Biochemist: What stands out at this site on the NPCBM-associated NEW3 domain of Pyrobaculum alpha-galactosidase?

Structural biologist: A phenylalanine, on one of the target strands that the minibinder pairs with. All the structures and binding effects we discuss are computed, and none is measured at the bench.

Biochemist: The target sequence is: MIANAQVATPSMQQSSFNVGVSYSPPYIYPGSIVQLYITVISIQPVPNLYIDINSSFKVLTGSTIQIKQISPGTPATFTAVIQVPLDARPGYYTIKVVTYTLMYSAESSINVEVLPFDFSSFVVARPMAYLPGQPVQLPVLVFNPTAGYIRARVAINGSAVSQNLNSSFPCDTLSPPRSNSTCFSKLHDT

The starting binder, 66 residues long, is: MLKLKMTIELEKDGKPIIKLTIDVEIDDGKETFKRKIITGEDGKKYLVEIYNLDDDVIIEFTRILE

Predicted structure:
Amino acid sequence: MIANAQVATPSMQQSSFNVGVSYSPPYIYPGSIVQLYITVISIQPVPNLYIDINSSFKVLTGSTIQIKQISPGTPATFTAVIQVPLDARPGYYTIKVVTYTLMYSAESSINVEVLPFDFSSFVVARPMAYLPGQPVQLPVLVFNPTAGYIRARVAINGSAVSQNLNSSFPCDTLSPPRSNSTCFSKLHDT
Amino acid sequence: MLKLKMTIELEKDGKPIIKLTIDVEIDDGKETFKRKIITGEDGKKYLVEIYNLDDDVIIEFTRILE
């Protein structure tokens, strides 16, 4: 899961906590989805902690993470999801993670190497709440790494404990060169 | 628990270039990570990584270049 890790050093203040940052997957390309793992450890209780992600990559989730408290002595791990720009050139990019309270802050940086593009794609599903009869919406993003158009078709079928979910509208889209295409697949109960 | 079967087809110039089917289980409220290699219907191998993260389920697949 975690491929690369870099030790972060607090830079601004007397630190009451230490922060480590790592990411997955290990091989990153233009358009890739990257999961950041942010580990915080403190010798004292830390209430009302905030974690900000500062990056040229698009932050999909966790741009600001609010934590009510960190228990002393036990590492706590938090996550954020970012996307490498579709037009990113290969090379190294810095992601800065700022972790702070009213009294203290720590700043951590990691480098992410973006490799010459390959093919990758992803689905993000966000089941907000289960209400009886509510459909599940699943956005689909497809990265087209080629110099030409690609037609993308994603069909989704599913089941839950007491119901069958069937796709009432599959994602079917024409993806421009070197870009993401997004559409929704909607599942309904039957 | 939500079980999904996703079929993903990509086509260029009328020719299929990717076809694979992914089985996903979404377990509400649990953060998990699953990694597996599957063979698509196109005969090629894919690294599939599935992340359950708070309110998000992220499924990434990458074609193996051998």
């Amino acid at each position: 899961m975690i491929a690369n890790a870099q030790v972060a050093t607090p830079s601004m203040q007397q630190s009451s906590f230490n922060v480590g940052v790592s990411y997955s997957p290990p091989y990153i390309y233009p358009g890739s989805i990257v999961q950041l793992y942010i580990t915080v450890i403190s010798i004292q209780p830390v209430p009302n902690l905030y974690i900000d992600i500062n990056s040229s990559f698009k932050v999909l989730t966790g741009s600001t993470i609010q934590i009510k408290q960190i228990s002393p002595g036990t590492p706590a791990t938090f996550t954020a999801v970012i996307q490498v720009p579709l037009d990113a050139r290969p090379g190294y990019y810095t992601i800065k993670v700022v972790t702070y309270t009213l009294m203290y802050s720590a700043e951590s940086s990691i480098n992410v190497e973006v490799l010459p593009f390959d093919f990758s794609s992803f689905v993000v599903a966000r089941p907000m709440a289960y209400l009886p009869g509510q459909p599940v919406q699943l956005p689909v993003l497809v990265f087209n790494p080629t110099a030409g158009y690609i037609r993308a078709r994603v069909a989704i079928n599913g089941s839950a404990v007491s119901q069958n979910l069937n796709s009432s509208f599959p994602c079917d889209t024409l993806s421009p060169p070197r870009s993401n295409s997004t559409c929704f697949s909607k599942l309904h109960d039957t | 628990m939500l079980k999904l079967k996703m079929t993903i087809e990509l086509e260029k110039d009328g020719k299929p270039i990717i076809k694979l089917t992914i089985d996903v289980e979404i377990d509400d409220g649990k953060e998990t990570f699953k990694r597996k290699i599957i063979t698509g219907e196109d005969g090629k191998k894919y690294l599939v990584e599935i992340y359950n993260l708070d309110d998000d389920v992220i499924i990434e697949f990458t074609r193996i270049l051998e």

How do they meet?

Structural biologist: The binder's first strand forms backbone hydrogen bonds along target residues Arg151 to Ser159, and its fifth strand does so along Ser121 to Ala125. Binder Leu10, Ile18 and Phe61 gather around that target phenylalanine, Phe119.

Biochemist: What does E11G do in the binder's first strand?

Structural biologist: It is predicted to bind far worse. Glu11 makes a backbone hydrogen bond with target Arg151. Glycine could make it too, so its flexibility may be the problem, but the variant cannot be placed reliably on the target. Glu11 stays.

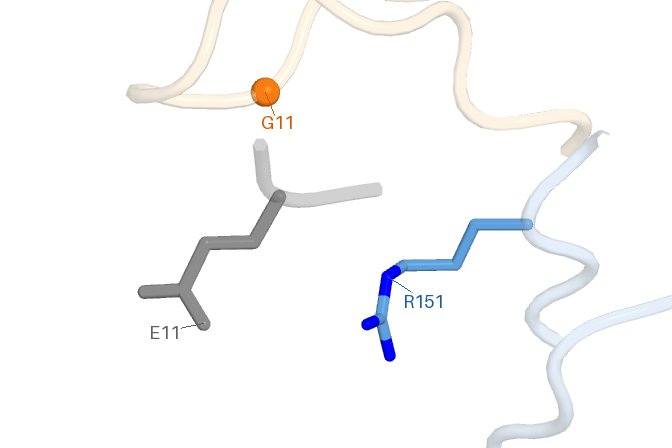
E11G beside target Arg151, with the old side chain gray, the new residue orange and the target's residues blue. Dashes in these pictures mark polar contacts in a single prediction; the discussion ignores those that don't recur across predictions.

Biochemist: And L2A, at the start of that strand?

Structural biologist: The mutation is predicted to be tolerated, with essentially no change. Leu2 only grazes target Tyr130, Ser159, Ala160 and Leu165, while alanine rests against Ala160. The larger side chain seems to add little, but with nothing gained, it remains.

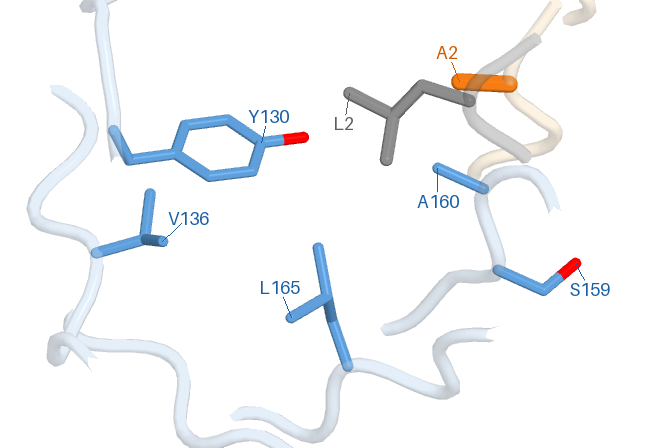
L2A with target Tyr130, Ser159, Ala160 and Leu165.

Biochemist: What about E49N in the fourth strand?

Structural biologist: It outperforms the starting design in silico and is carried forward. Neither side chain touches the target steadily, so the benefit may be indirect. Elsewhere, binder Lys12 gains a salt bridge to target Asp118, and binder Asp13 meets target Gly148 and pairs with the Tyr149 backbone, although some other packing is lost.

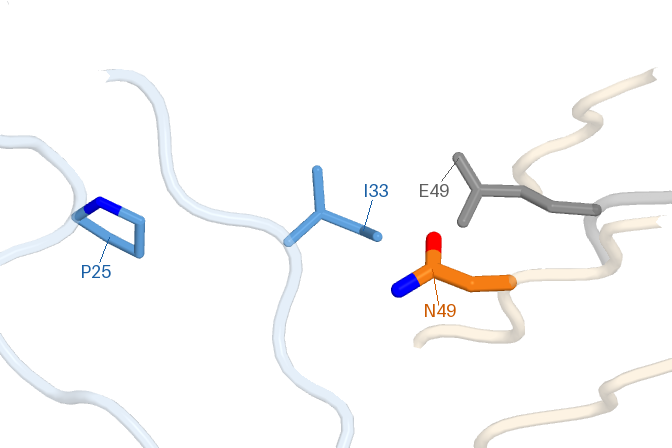
E49N with target Pro25 and Ile33.

Biochemist: With Asn49 in place, how does E60Q fare in the fifth strand?

Structural biologist: It is a better predicted binder and becomes the best design so far. Glu60 lies against target Ser32 and Ser121. Glutamine instead touches target Pro30 and Phe122 and hydrogen-bonds to Ser120 and the Leu86 backbone. Unlike a carboxylate, its amide can donate hydrogen bonds, which may suit these surroundings. Binder Lys12 also trades its salt bridge for contact with target Phe119 and Thr146.

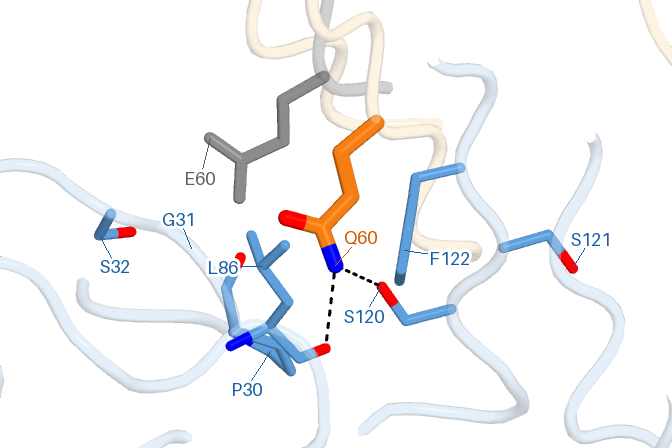
E60Q with target Pro30, Leu86, Ser120 and Phe122.

Biochemist: Further along that strand, what comes of T62F?

Structural biologist: This variant underperforms the best design so far in silico. Thr62 sits against target Tyr29 and Phe117 and hydrogen-bonds to Ser120. Phenylalanine exchanges target Tyr29 for Pro30 and has no hydroxyl for the bond. In this setting, its packing apparently fails to compensate.

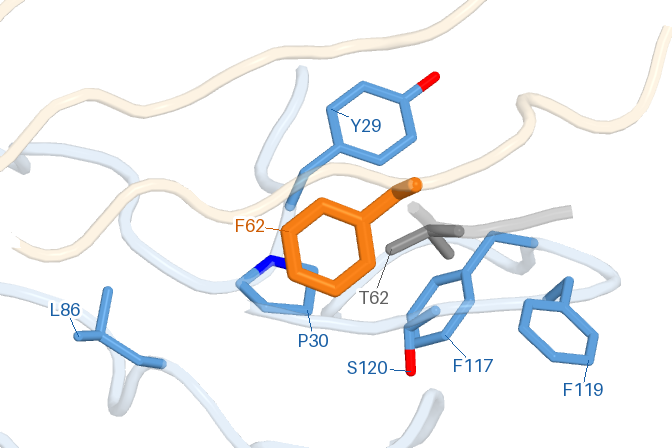
T62F with target Tyr29, Pro30, Phe117 and Ser120.

Biochemist: How about L10I in the first strand?

Structural biologist: It is predicted to bind worse. Leu10 contacts target Ala152, whereas isoleucine meets target Phe119, which binder Lys12 now leaves. The two isomers are similarly hydrophobic, so the position of the branch probably matters.

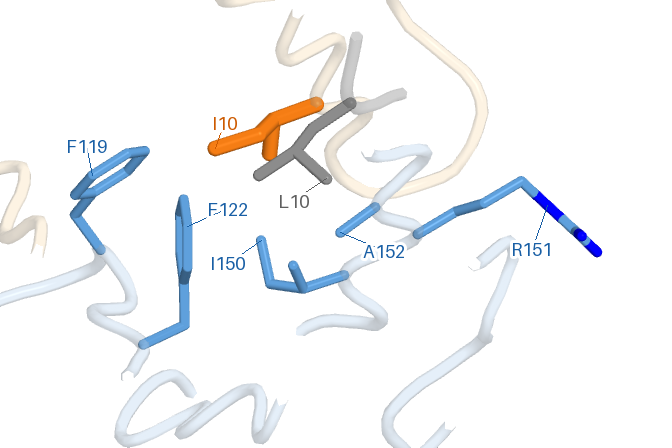
L10I with target Phe119, Ile150 and Ala152.

Biochemist: What happens with D55Y and I64L together, both in loops?

Structural biologist: The pair is predicted to be damaging. Asp55 skims target Ala125, Arg126 and Pro127, and tyrosine merely brushes Arg126. Binder Ile64 rests on target Tyr29, which leucine hardly reaches. That looser fit could be the cost, but the mutations are not separated here.

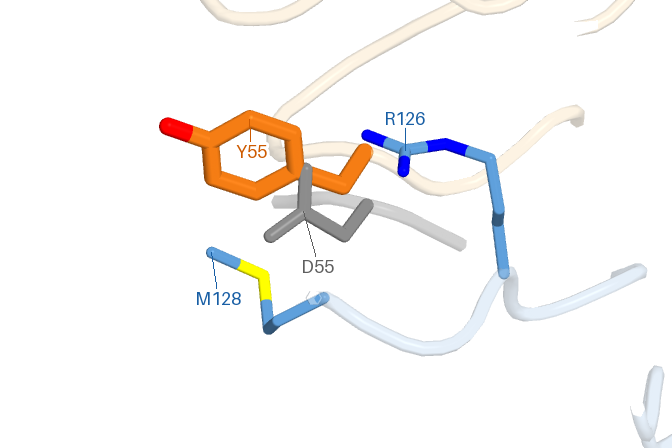
D55Y with target Arg126 and Met128.

Biochemist: And L10I combined with T62F?

Structural biologist: That gives a poorer predicted binder than the best design so far. Ile10 touches target Phe119 and Ile150 in place of Ala152. Binder Phe62 stays against target Tyr29 and Ser120 but loses Phe117 and the hydrogen bond. Neither mutation rescues the other.

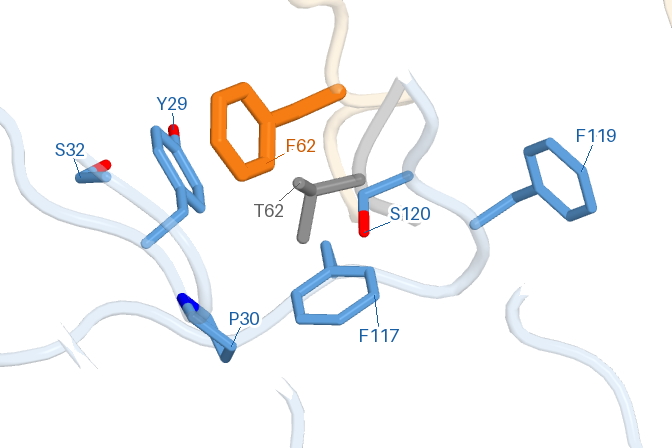
T62F with target Tyr29, Ser32, Phe117 and Ser120.

Biochemist: In the third strand, what does F33L do?

Structural biologist: The variant underperforms in silico. Phe33 lies against target Ile33, while leucine only grazes target Ser24 and Gln35. The broad ring seems to reach a hydrophobic partner that the smaller side chain misses.

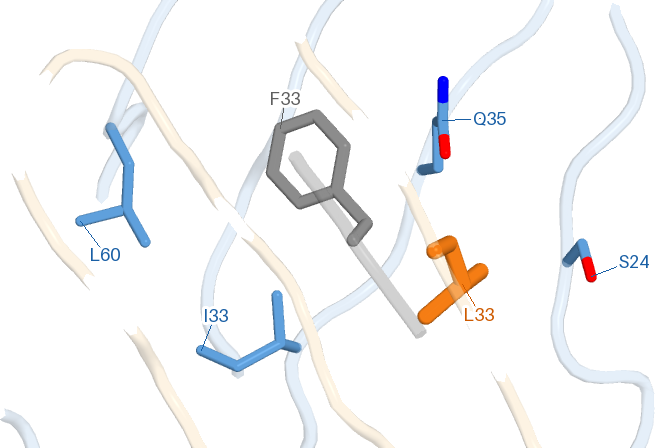
F33L with target Ser24, Ile33 and Gln35.

Biochemist: What about Y51V in the fourth strand?

Structural biologist: Predicted binding is worse. Tyr51 reaches target Leu86, and valine finds no lasting partner. Valine generally suits a strand, so the likelier trouble is that it is too short to span the gap.

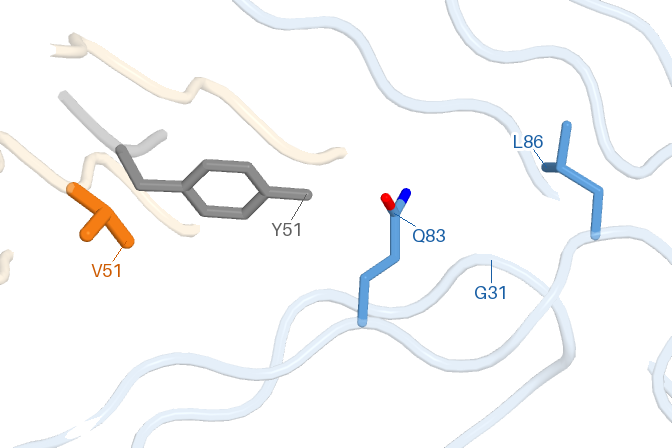
Y51V with target Gly31, Gln83 and Leu86.

Biochemist: How does T7I in the first strand fare alongside F33P?

Structural biologist: Together they are predicted to be damaging. Ile7 preserves threonine's backbone hydrogen bond with target Ala155, but binder Pro33 loses the contact with target Ile33. Proline also lacks the amide hydrogen used in strand pairing. It is the more obvious suspect, though T7I cannot be cleared.

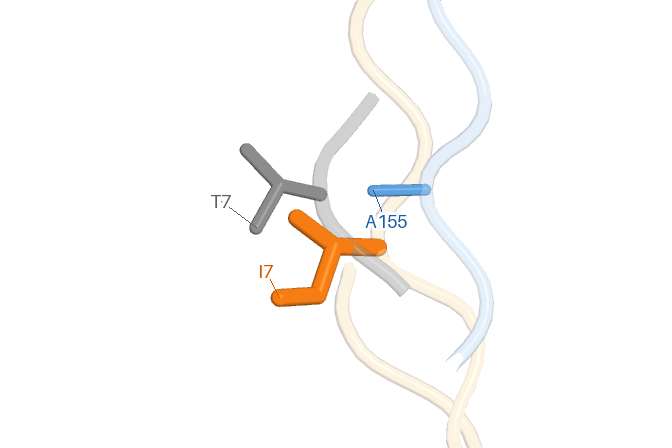
T7I with target Ala155.

Biochemist: And M6F, also in the first strand?

Structural biologist: It is a poorer predicted binder. Both side chains touch target Ile156, so the local contact does not explain it. Elsewhere, binder Lys12 leaves target Phe119 and Thr146, and binder Phe33 leaves target Ile33. The rigid ring may shift how the binder sits.

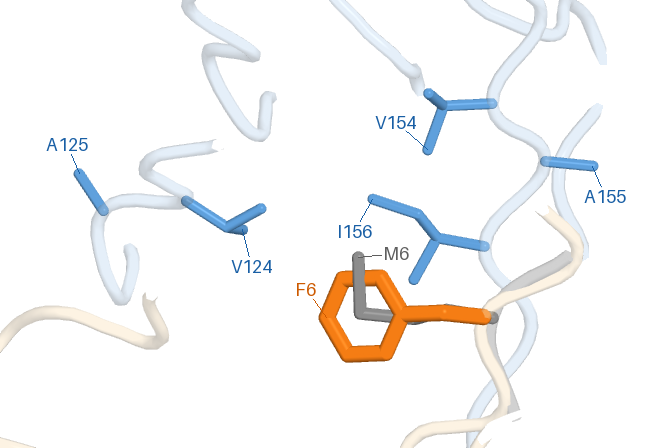
M6F with target Val124, Val154 and Ile156.

Biochemist: What do K5N and K12P do to that strand?

Structural biologist: This variant is predicted to bind far worse. Asn5 retains the backbone bond to target Asn157. Binder Lys12 stretches across target Phe119, Thr146 and Ile150, of which proline keeps only Phe119, and binder Ile17 loses that ring too. Proline may distort the strand, although K5N could share the blame.

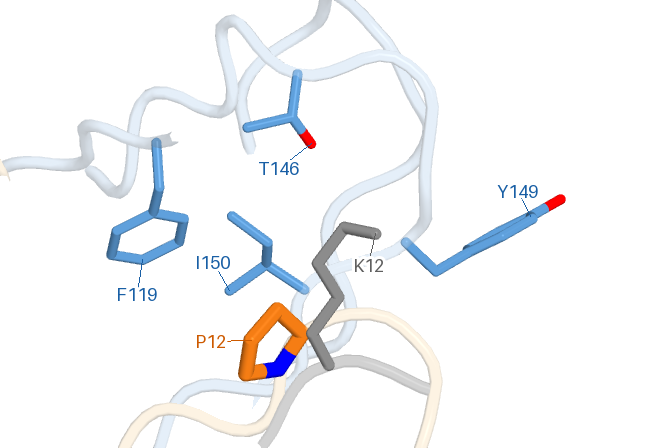
K12P with target Phe119, Thr146 and Ile150.

Biochemist: What about N49T with F61E, in the fourth and fifth strands?

Structural biologist: The combination underperforms in silico. Asn49 lightly touches target Pro30, Gly31 and Ser32, and threonine has no steady contact. Binder Glu61 keeps the backbone pairing with target Ser121 and even adds a hydrogen bond to it. Placing a charge where a ring sat may cost more than that bond returns, but neither mutation is isolated.

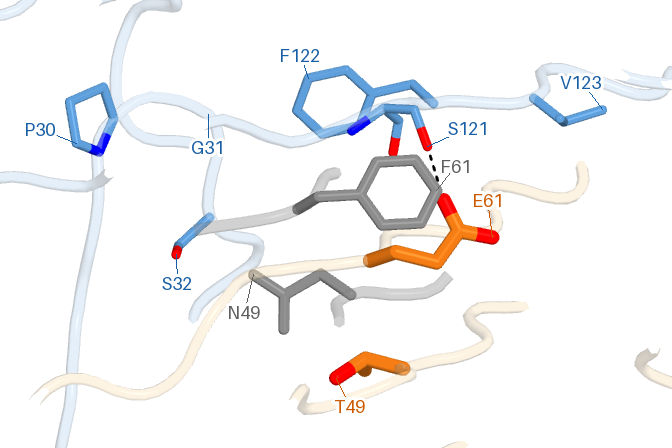
F61E and N49T with target Pro30, Ser32, Ser121 and Val123.

Biochemist: In the second strand, what is the effect of I17V?

Structural biologist: It is predicted to be severely damaging. Ile17 leans on target Phe119, while valine, just one carbon smaller, has no stable target contact. Binder Glu11 and Asp13 also lose packing against target Arg151 and Gly148, which suggests that the isoleucine helps seat this whole region.

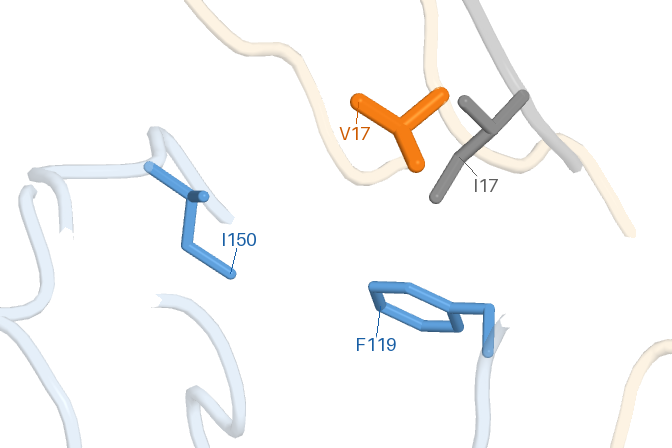
I17V with target Phe119 and Ile150.

Biochemist: How does R35Y in the third strand fare with T62F?

Structural biologist: The pair outperforms the best design so far in silico, and both mutations are kept. Arg35 only skims target Pro25 and Tyr27, whereas tyrosine settles against Pro25 and Pro26, and aromatic rings often sit well on prolines. Binder Phe62 again lacks the hydrogen bond but now nestles among target Tyr29, Ser32, Ser120 and Phe122. Binder Glu31 also gains a hydrogen bond to target Thr61. Since T62F alone is predicted to hurt, Tyr35 may either outweigh it or help it fit; there is no variant with R35Y alone to decide.

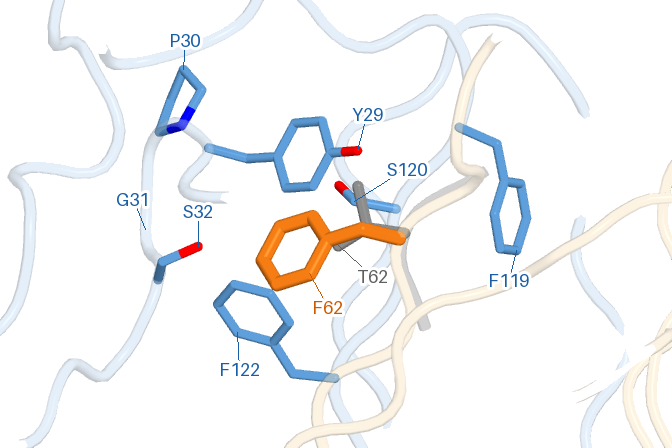
T62F with target Tyr29, Ser32, Ser120 and Phe122.

Biochemist: On that background, what does E31Y do in the third strand?

Structural biologist: It is predicted to bind worse. Tyrosine gives up the bond to target Thr61 for one to Gln35 and touches Val81. Meanwhile binder Tyr51 loses target Leu60 and Val81, so the new ring may displace one that already covers that patch.

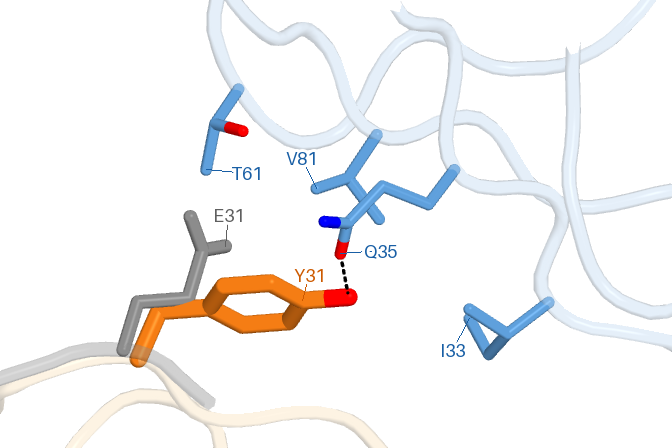
E31Y with target Gln35, Thr61 and Val81.

Biochemist: And Y51I together with D55Y?

Structural biologist: The result is a poorer predicted binder. Tyr51 spans target Ile33, Leu60 and Val81, and isoleucine holds only Ile33. Binder Tyr55, like the aspartate, hovers near target Ala125 to Pro127. Lost reach would echo Y51V, but D55Y may contribute.

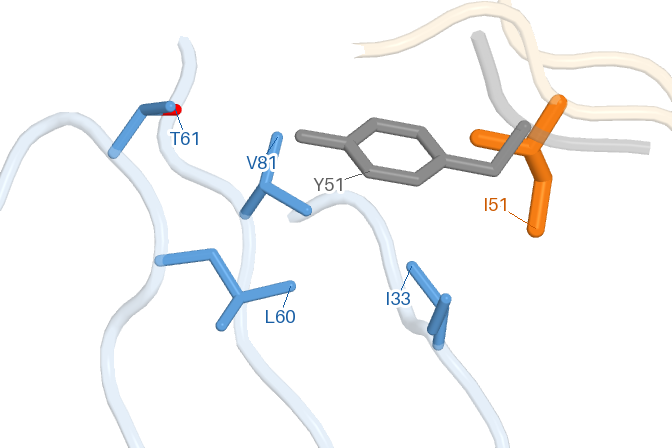
Y51I with target Ile33, Leu60 and Val81.

Biochemist: Which design is best overall?

Structural biologist: The one carrying R35Y, E49N, E60Q and T62F. It is predicted to bind far better than the start, with a confidently modelled interface. Its sequence is: MLKLKMTIELEKDGKPIIKLTIDVEIDDGKETFKYKIITGEDGKKYLVNIYNLDDDVIIQFFRILE

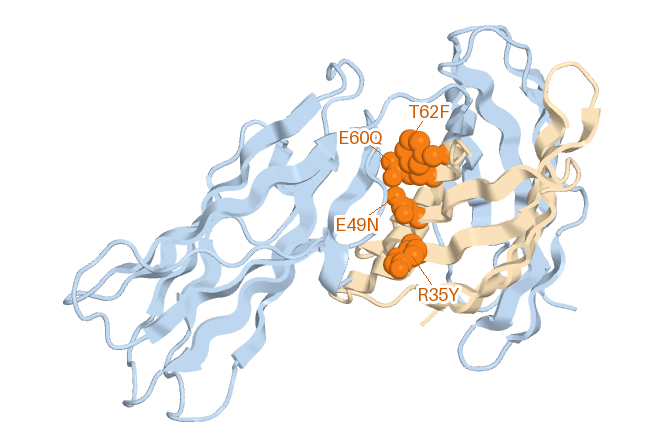
The final complex, with the target pale blue, the binder pale orange and the side chains that differ from the start as orange spheres.

Biochemist: So what does this target want from a binder?

Structural biologist: The predictions favor backbone pairing along both target strands, through the binder's odd-numbered residues from 3 to 13 and from 57 to 63. Near target Phe119, they favor the reach of binder Lys12 and Ile17, with Leu10 against target Ala152. Further along, flexible binder Met6 is preferred to a ring beside target Ile156.

They also favor aromatic side chains over the target's nonpolar patches: binder Phe33 on target Ile33, binder Tyr35 on target Pro25 and Pro26, and binder Tyr51 on target Leu60 and Val81. Binder Phe62 has support only alongside Tyr35. Neutral amides are preferred to glutamate at binder positions 49 and 60, while binder Glu31 supplies a hydrogen bond to target Thr61.

The predictions argue against glycine or proline in the binder's strands, against shortening side chains that just reach their partners, and against adding a ring where another already covers the surface.